# Editing a nanobody against the phosphatase KdsC

The surface this nanobody covers on KdsC, a gammaproteobacterial 3-deoxy-D-manno-octulosonate 8-phosphate phosphatase, is a patch of loops and helices rich in charged side chains. All structures and binding outcomes here are computed, and none is measured in an assay.

Target sequence: MGNIDSQIIKKANAVDLLIFDVDGVLTDGGIYISENGEESKRFFAQDGHGIKILQSINVEIAILSGRYSKSVEVRGKELGIKFIIQNSKDKYSDFKKNFMDKYKPENVCFVGDDIVDINLMKDAGLSITVPGANYNDVRKHADWITPRLGGFGAARDVCDLIYYAKKKNGPE

Starting nanobody: QVQLVESGGGLVQAEGSLRLSCLVSGDSLSNNKVGWYRQAPGKQREFVARIFISGYASYADSVRGRFTISKDNSKKTLYLQMGSLQPEDTAVYYCRLFRADGYWGQGTQVTVSS

Co-folded model of the target and the binder:
Amino acid sequence: MGNIDSQIIKKANAVDLLIFDVDGVLTDGGIYISENGEESKRFFAQDGHGIKILQSINVEIAILSGRYSKSVEVRGKELGIKFIIQNSKDKYSDFKKNFMDKYKPENVCFVGDDIVDINLMKDAGLSITVPGANYNDVRKHADWITPRLGGFGAARDVCDLIYYAKKKNGPE
Amino acid sequence: QVQLVESGGGLVQAEGSLRLSCLVSGDSLSNNKVGWYRQAPGKQREFVARIFISGYASYADSVRGRFTISKDNSKKTLYLQMGSLQPEDTAVYYCRLFRADGYWGQGTQVTVSS
């Protein structure tokens, strides 16, 4: 944390809403699909702890996914996430529809990993990707790349960044 | 290749006004967050203002209420309306696209005399 660009810390300090993609961010991108069409996913416990820590300091957490999975709904509710948006066909449109009446773009962090995330990444106050994002265009629009991979602590890295930035500029 | 051309700088008396312009090539103005930085002699380059693709504008505390950022996508031009200018606003002003590859123009000098 101490060697992160001061402009990234300033952007992280301003975050009031943190939006996660699921596949490749909260997960490693693996999707288990049964013969009956049911999906399951593997989540990482440290990411959940990071989310709870940010909620305790009044950072709102949201999920915005292009797929639907019941496991995402279950995990999100377990973590107290009020905004779980799945089946998104256009993430920037869903962001505008659901969040822009309450959250200024400069106060939004979005974590994405693929081409479909670029339009939202372009207009978030803080845009973050993960090391598994292989497209140069995704990386070009990220302000920061997490040290850890999706599903293995990337979301926790984001939570820790925001927490650090807010405590560094807190009352004490 | 993206080109940014700043203009509108000059010498102005304290409490005066200036309007800076930045011509942005191609579709880059409508497709990116864009804004202004400035660098005073002997100081680090600092953020002044930016405008998001959505049209939302944000400002550094030192200029809030005095400066207004705007854009005209059809003219491919970003603007900075500077009012109530003070000597400490003296700097070279730079237009920038907010992207990882970070484009900078040559800048335009603003000098505010007391």

Numbering runs sequentially along each chain rather than following an antibody scheme. Initially, the binder's CDR2 lies across target K104–E106 and K122–G125, CDR1 reaches target A124, and CDR3 meets target K140 and H141. Each trial edits the template, meaning the best binder so far.

## Trial 1: I53A/R99Y

I53 in CDR2 rests against target K122 and D123, and R99 in CDR3 against target H141. Would I53A/R99Y hurt binding?

Prediction: No, it should help, and this variant becomes the template. A53 keeps a backbone hydrogen bond to target D123, while Y99 hydrogen-bonds to target D137 and lies against K140 and H141. Binder K33 gains a salt bridge to target D143. These additions may explain the gain, though neither edit is isolated.

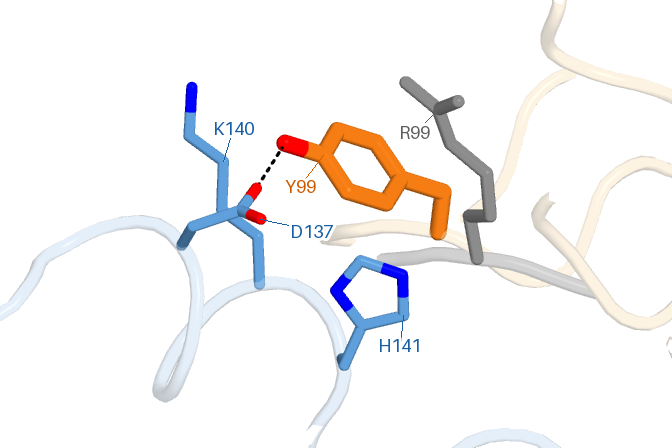
R99Y near target D137, K140 and H141, with the old side chain gray, the new one orange and target residues blue. In every panel, a dashed line is a polar contact in that particular model; the description keeps to bonds found in a majority of the models.

## Trial 2: V34A/S54N

V34 in CDR1 has no lasting target contact, while S54 in CDR2 hydrogen-bonds to target D123 through backbone and side chain. Which binds more tightly, V34A/S54N or the template?

Prediction: The template, by far. The variant has no reliable pose to inspect. Asparagine may not fit where serine does, or trimming the usually buried V34 may unsettle the fold.

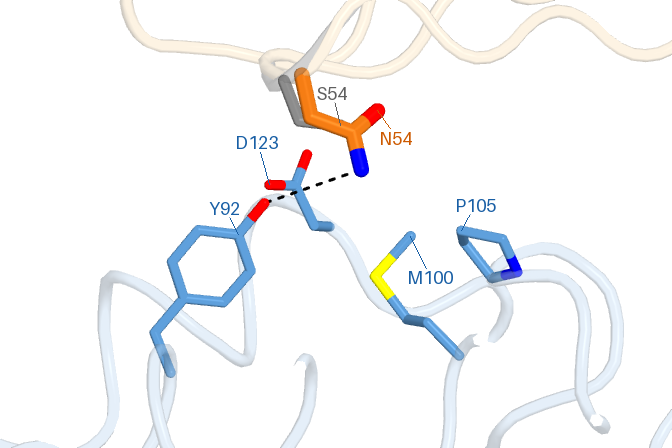
S54N beside target Y92, M100, P105 and D123.

## Trial 3: N31D/F98D/Y99R

N31 in CDR1 grazes target K122 and H141. In CDR3, F98 brushes target K11, and Y99 contacts target D137, K140 and H141. Which way does N31D/F98D/Y99R shift affinity?

Prediction: Sharply upward, giving a new template. D31 forms a salt bridge with target K122, and D98 another with target K11. Binder A100 moves its backbone bond from target K140 to A142. The new charge pairs plausibly outweigh losing the tyrosine's hydrogen bond and placing R99 near positive target K140.

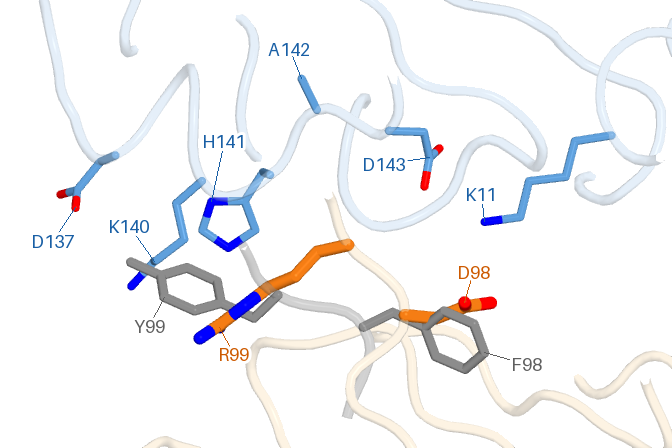
Y99R and F98D with target K11, D137 and K140–D143.

## Trial 4: A53L/Y56E

In CDR2, A53 touches target K122 and D123, while Y56 lies on target P105 and hydrogen-bonds to E106. Would A53L/Y56E weaken binding?

Prediction: Yes, it is expected to, so the template stays. L53 reaches further, to target Y92 and N119, but E56 loses the bond to target E106. The salt bridges from binder D31 and K33 also vanish, which the extra packing apparently cannot repay.

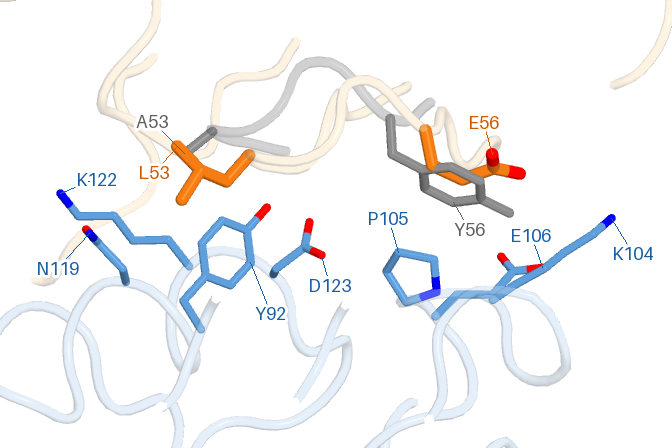
A53L and Y56E near target Y92, P105, E106, N119, K122 and D123.

## Trial 5: S54R/Y56R

S54 hydrogen-bonds to target D123, and Y56 to target E106. Does S54R/Y56R or the template hold the target more tightly?

Prediction: The template, by a wide margin. R56 forms a salt bridge with target D123, and R54 reaches target Y92 and N119. However, the original hydrogen bonds disappear, and binder F52 leaves target P105 and A124. The long arginines probably disturb CDR2's fit despite their complementary charge.

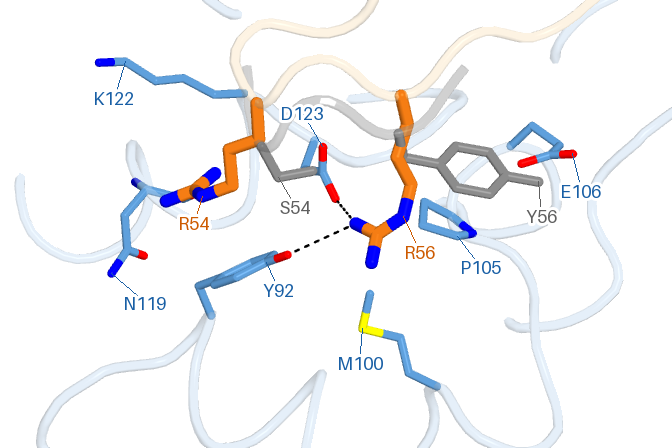
Y56R and S54R near target Y92, P105, E106, N119 and D123.

## Trial 6: F52W/D98A

F52 in CDR2 nestles among target P105, E106 and D123–G125, and D98 pairs with target K11. In which direction does F52W/D98A move affinity?

Prediction: Steeply downward, and the template is kept. No dependable pose emerges. Tryptophan may be too bulky here, and alanine cannot form a salt bridge, so either edit could be responsible.

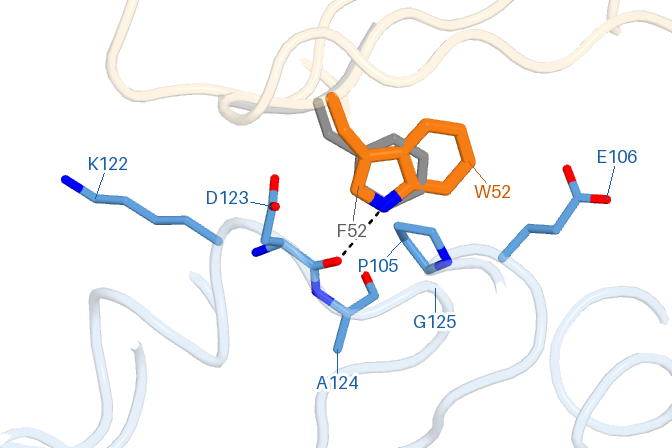
F52W with target P105, E106 and K122–G125.

## Trial 7: N32D/S54D

N32 in CDR1 only skims target H141, while S54 bonds twice to target D123. Would N32D/S54D harm binding?

Prediction: Yes, severely, so both edits are dropped. D32 remains marginal. D54 gains a hydrogen bond to target Y92 but replaces serine's side-chain bond with a negative charge beside target D123, a likely source of repulsion.

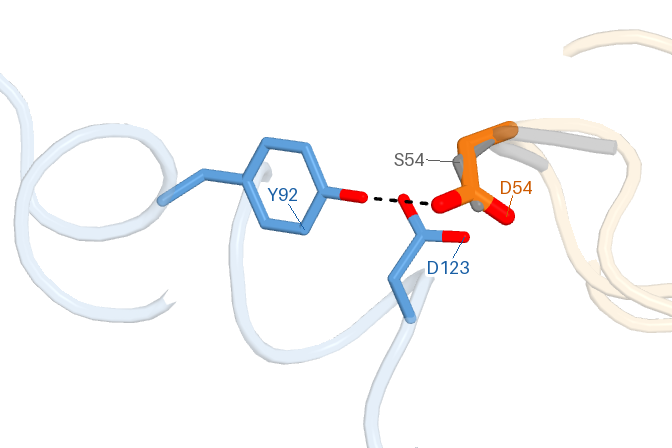
S54D beside target Y92 and D123.

## Trial 8: A53N/S58N

A53 contacts target K122 and D123, and S58 in CDR2 leans on target E106. Which is the tighter binder, A53N/S58N or the template?

Prediction: The template is far ahead. N53 preserves alanine's contacts, and N58 even adds a hydrogen bond to target E106. The contacts do not explain this loss.

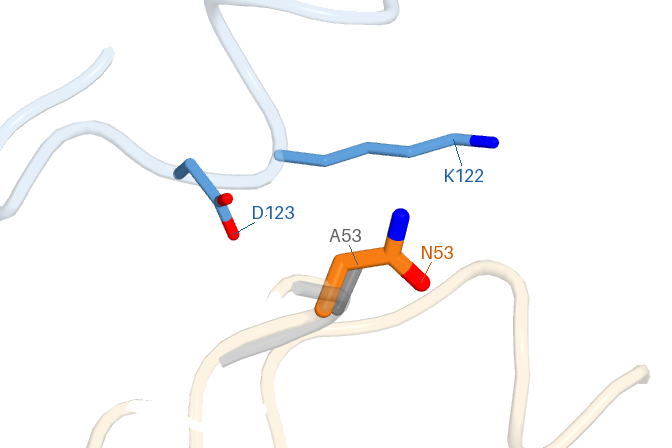
A53N beside target K122 and D123.

## Trial 9: A53T/A57G

A53 sits against target K122 and D123, while A57 in CDR2 hardly reaches target E106. Does A53T/A57G raise or lower affinity?

Prediction: It likely lowers it, leaving the template unchanged. T53 adds a hydrogen bond to target D123 and G57 makes no lasting contact, but binder D31 loses its salt bridge to target K122. That loss, or a glycine-loosened loop, may outweigh the new bond.

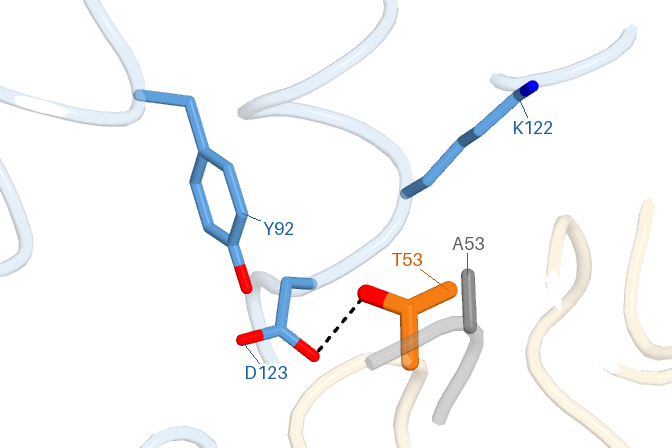
A53T with target Y92, K122 and D123.

## Trial 10: D31N/K33Y

In CDR1, D31 pairs with target K122. K33 lies against that same lysine, bonds to the backbone of target A124 and pairs with D143, though it sits near positive K11. Would D31N/K33Y hurt binding?

Prediction: Yes, badly, and the template stands. The variant cannot be placed with confidence. Removing the charges behind two salt bridges is a plausible cause.

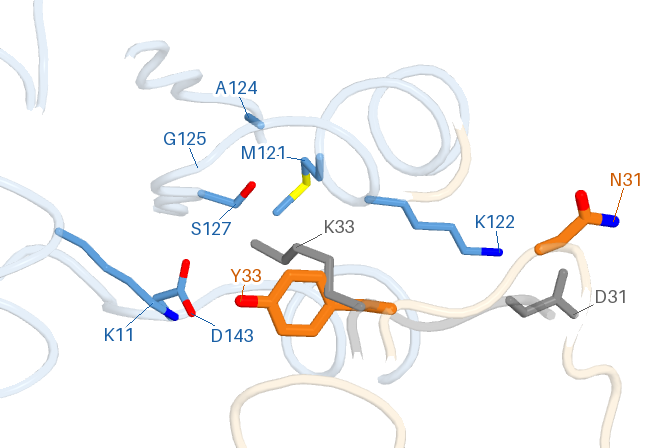
K33Y and D31N near target K11, K122, A124 and D143.

## Trial 11: F52P/A53P/D98S

F52 and A53 cover the target loop around D123, and D98 pairs with target K11. Which binds better, F52P/A53P/D98S or the template?

Prediction: The template, by a long way. The variant's pose is uncertain. Proline lacks a backbone NH to donate, and two in succession may distort CDR2, while serine gives up the charge pair.

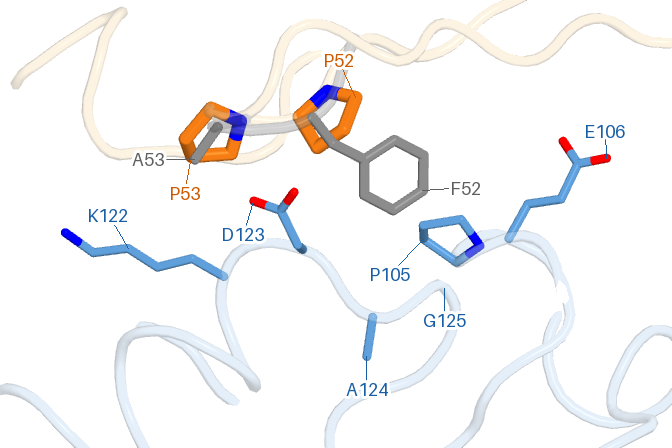
F52P and A53P with target P105, E106 and K122–G125.

## Trial 12: N32Y/A57I

N32 makes only glancing contact with target H141, as A57 does with target E106. Which way does N32Y/A57I push affinity?

Prediction: Upward, and the variant becomes the template. Y32 settles against target K140 and H141, while I57 has no persistent target contact. Two like-charge encounters disappear, binder R96 with target K11 and binder R99 with target K140, although binder D98 now nears target D143. The aromatic packing is a plausible contributor, but isoleucine could help indirectly.

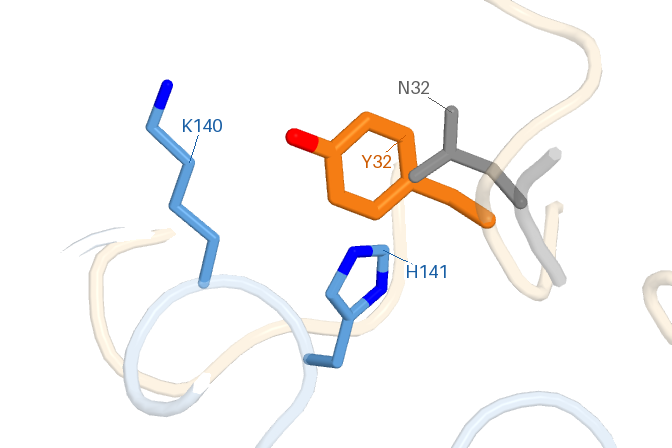
N32Y beside target K140 and H141.

## Trial 13: K33E/A100E

K33 now bonds to target S127 as well as A124 and D143, and remains near K11. A100 in CDR3 bonds backbone to backbone with target A142. Would K33E/A100E impair binding?

Prediction: Yes, greatly, so neither edit is retained. No trustworthy pose results. Glutamate at 33 might suit target K11, but it would face negative D143 and could not donate lysine's hydrogen bonds. A100E may also contribute.

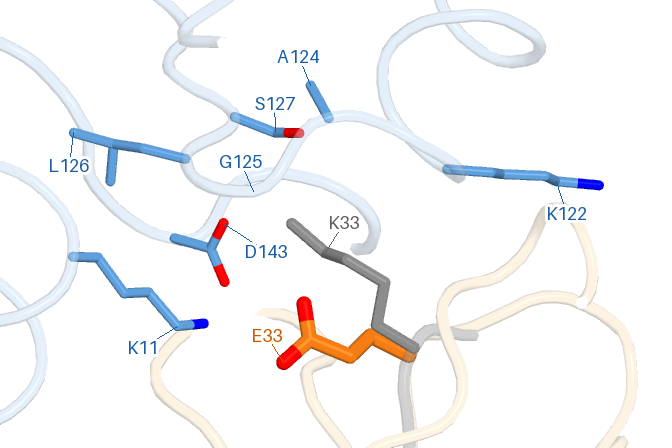
K33E, laid onto the earlier design's pose, near target K11, A124, S127 and D143.

## Trial 14: F52I/A53G/Y56W

F52 touches target P105, E106 and D123–G125, A53 bonds through its backbone to target K122 and D123, and Y56 contacts target P105 and E106. Is F52I/A53G/Y56W or the template the stronger binder?

Prediction: The template is much stronger. I52 touches only target P105 and D123, and G53 keeps only the bond to target K122. W56 still bonds to target E106, but binder S58 no longer does. CDR2 probably fits less snugly.

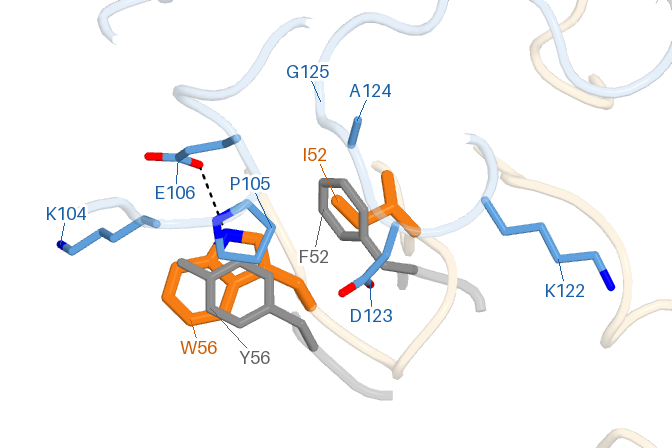
F52I and Y56W with target K104–E106 and K122–G125.

## Trial 15: D31S/A100G

D31 pairs with target K122 and makes a backbone bond with H141, while A100 bonds to target A142. Where does D31S/A100G send affinity?

Prediction: Downward, so the template remains. S31 keeps the backbone bond but loses the salt bridge, and G100 shifts its bond to target K140. The missing charge pair may account for the drop, though glycine's flexibility could matter too.

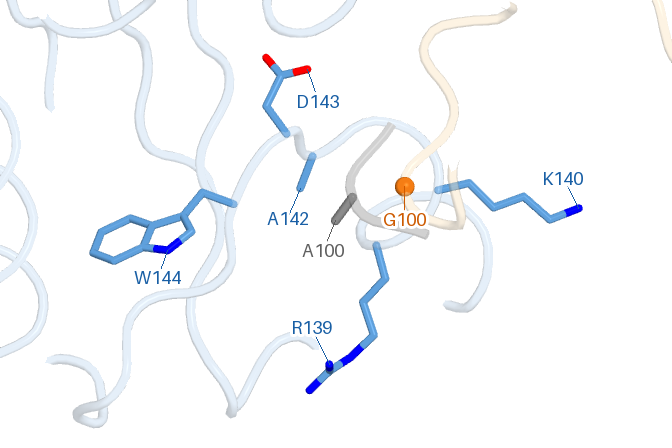
A100G with target R139, K140 and A142–W144.

## The resulting design

The best design comes from trial 12 and differs from the start by N31D/N32Y/I53A/A57I/F98D. It has a confidently modelled interface and is predicted to bind far better than the starting nanobody.

Final sequence: QVQLVESGGGLVQAEGSLRLSCLVSGDSLSDYKVGWYRQAPGKQREFVARIFASGYISYADSVRGRFTISKDNSKKTLYLQMGSLQPEDTAVYYCRLDRADGYWGQGTQVTVSS

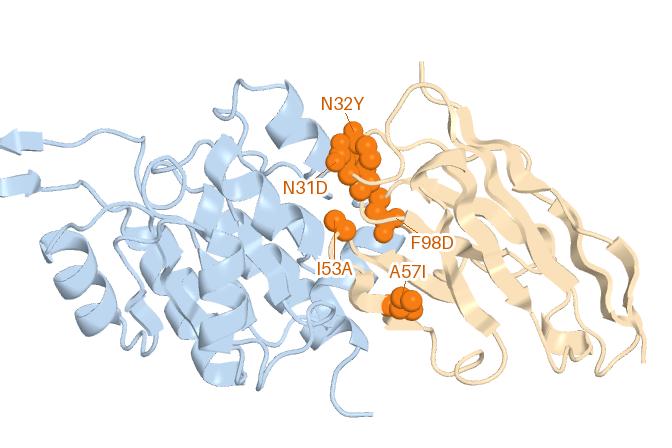
The final complex, with the target pale blue, the binder pale orange and side chains that differ from the start as orange spheres.

## What this target wants

The predictions favor precisely placed charges: binder D31 facing target K122, D98 facing target K11, and K33 facing target D143. They also favor aromatic packing by binder Y32 against target K140 and H141, and by F52 between target P105 and the D123 loop.

Elsewhere in CDR2, the preferred arrangement is a small A53 and a hydrogen-bonding S54 at target D123, with Y56 and S58 bonding to target E106. Because edits always come in groups, these individual preferences remain inferences.

The predictions argue against removing the paired charges, placing an acid beside target D123, enlarging binder position 54, or putting prolines or glycines into CDR2. Extra contacts alone are a poor guide, especially when they displace an existing salt bridge.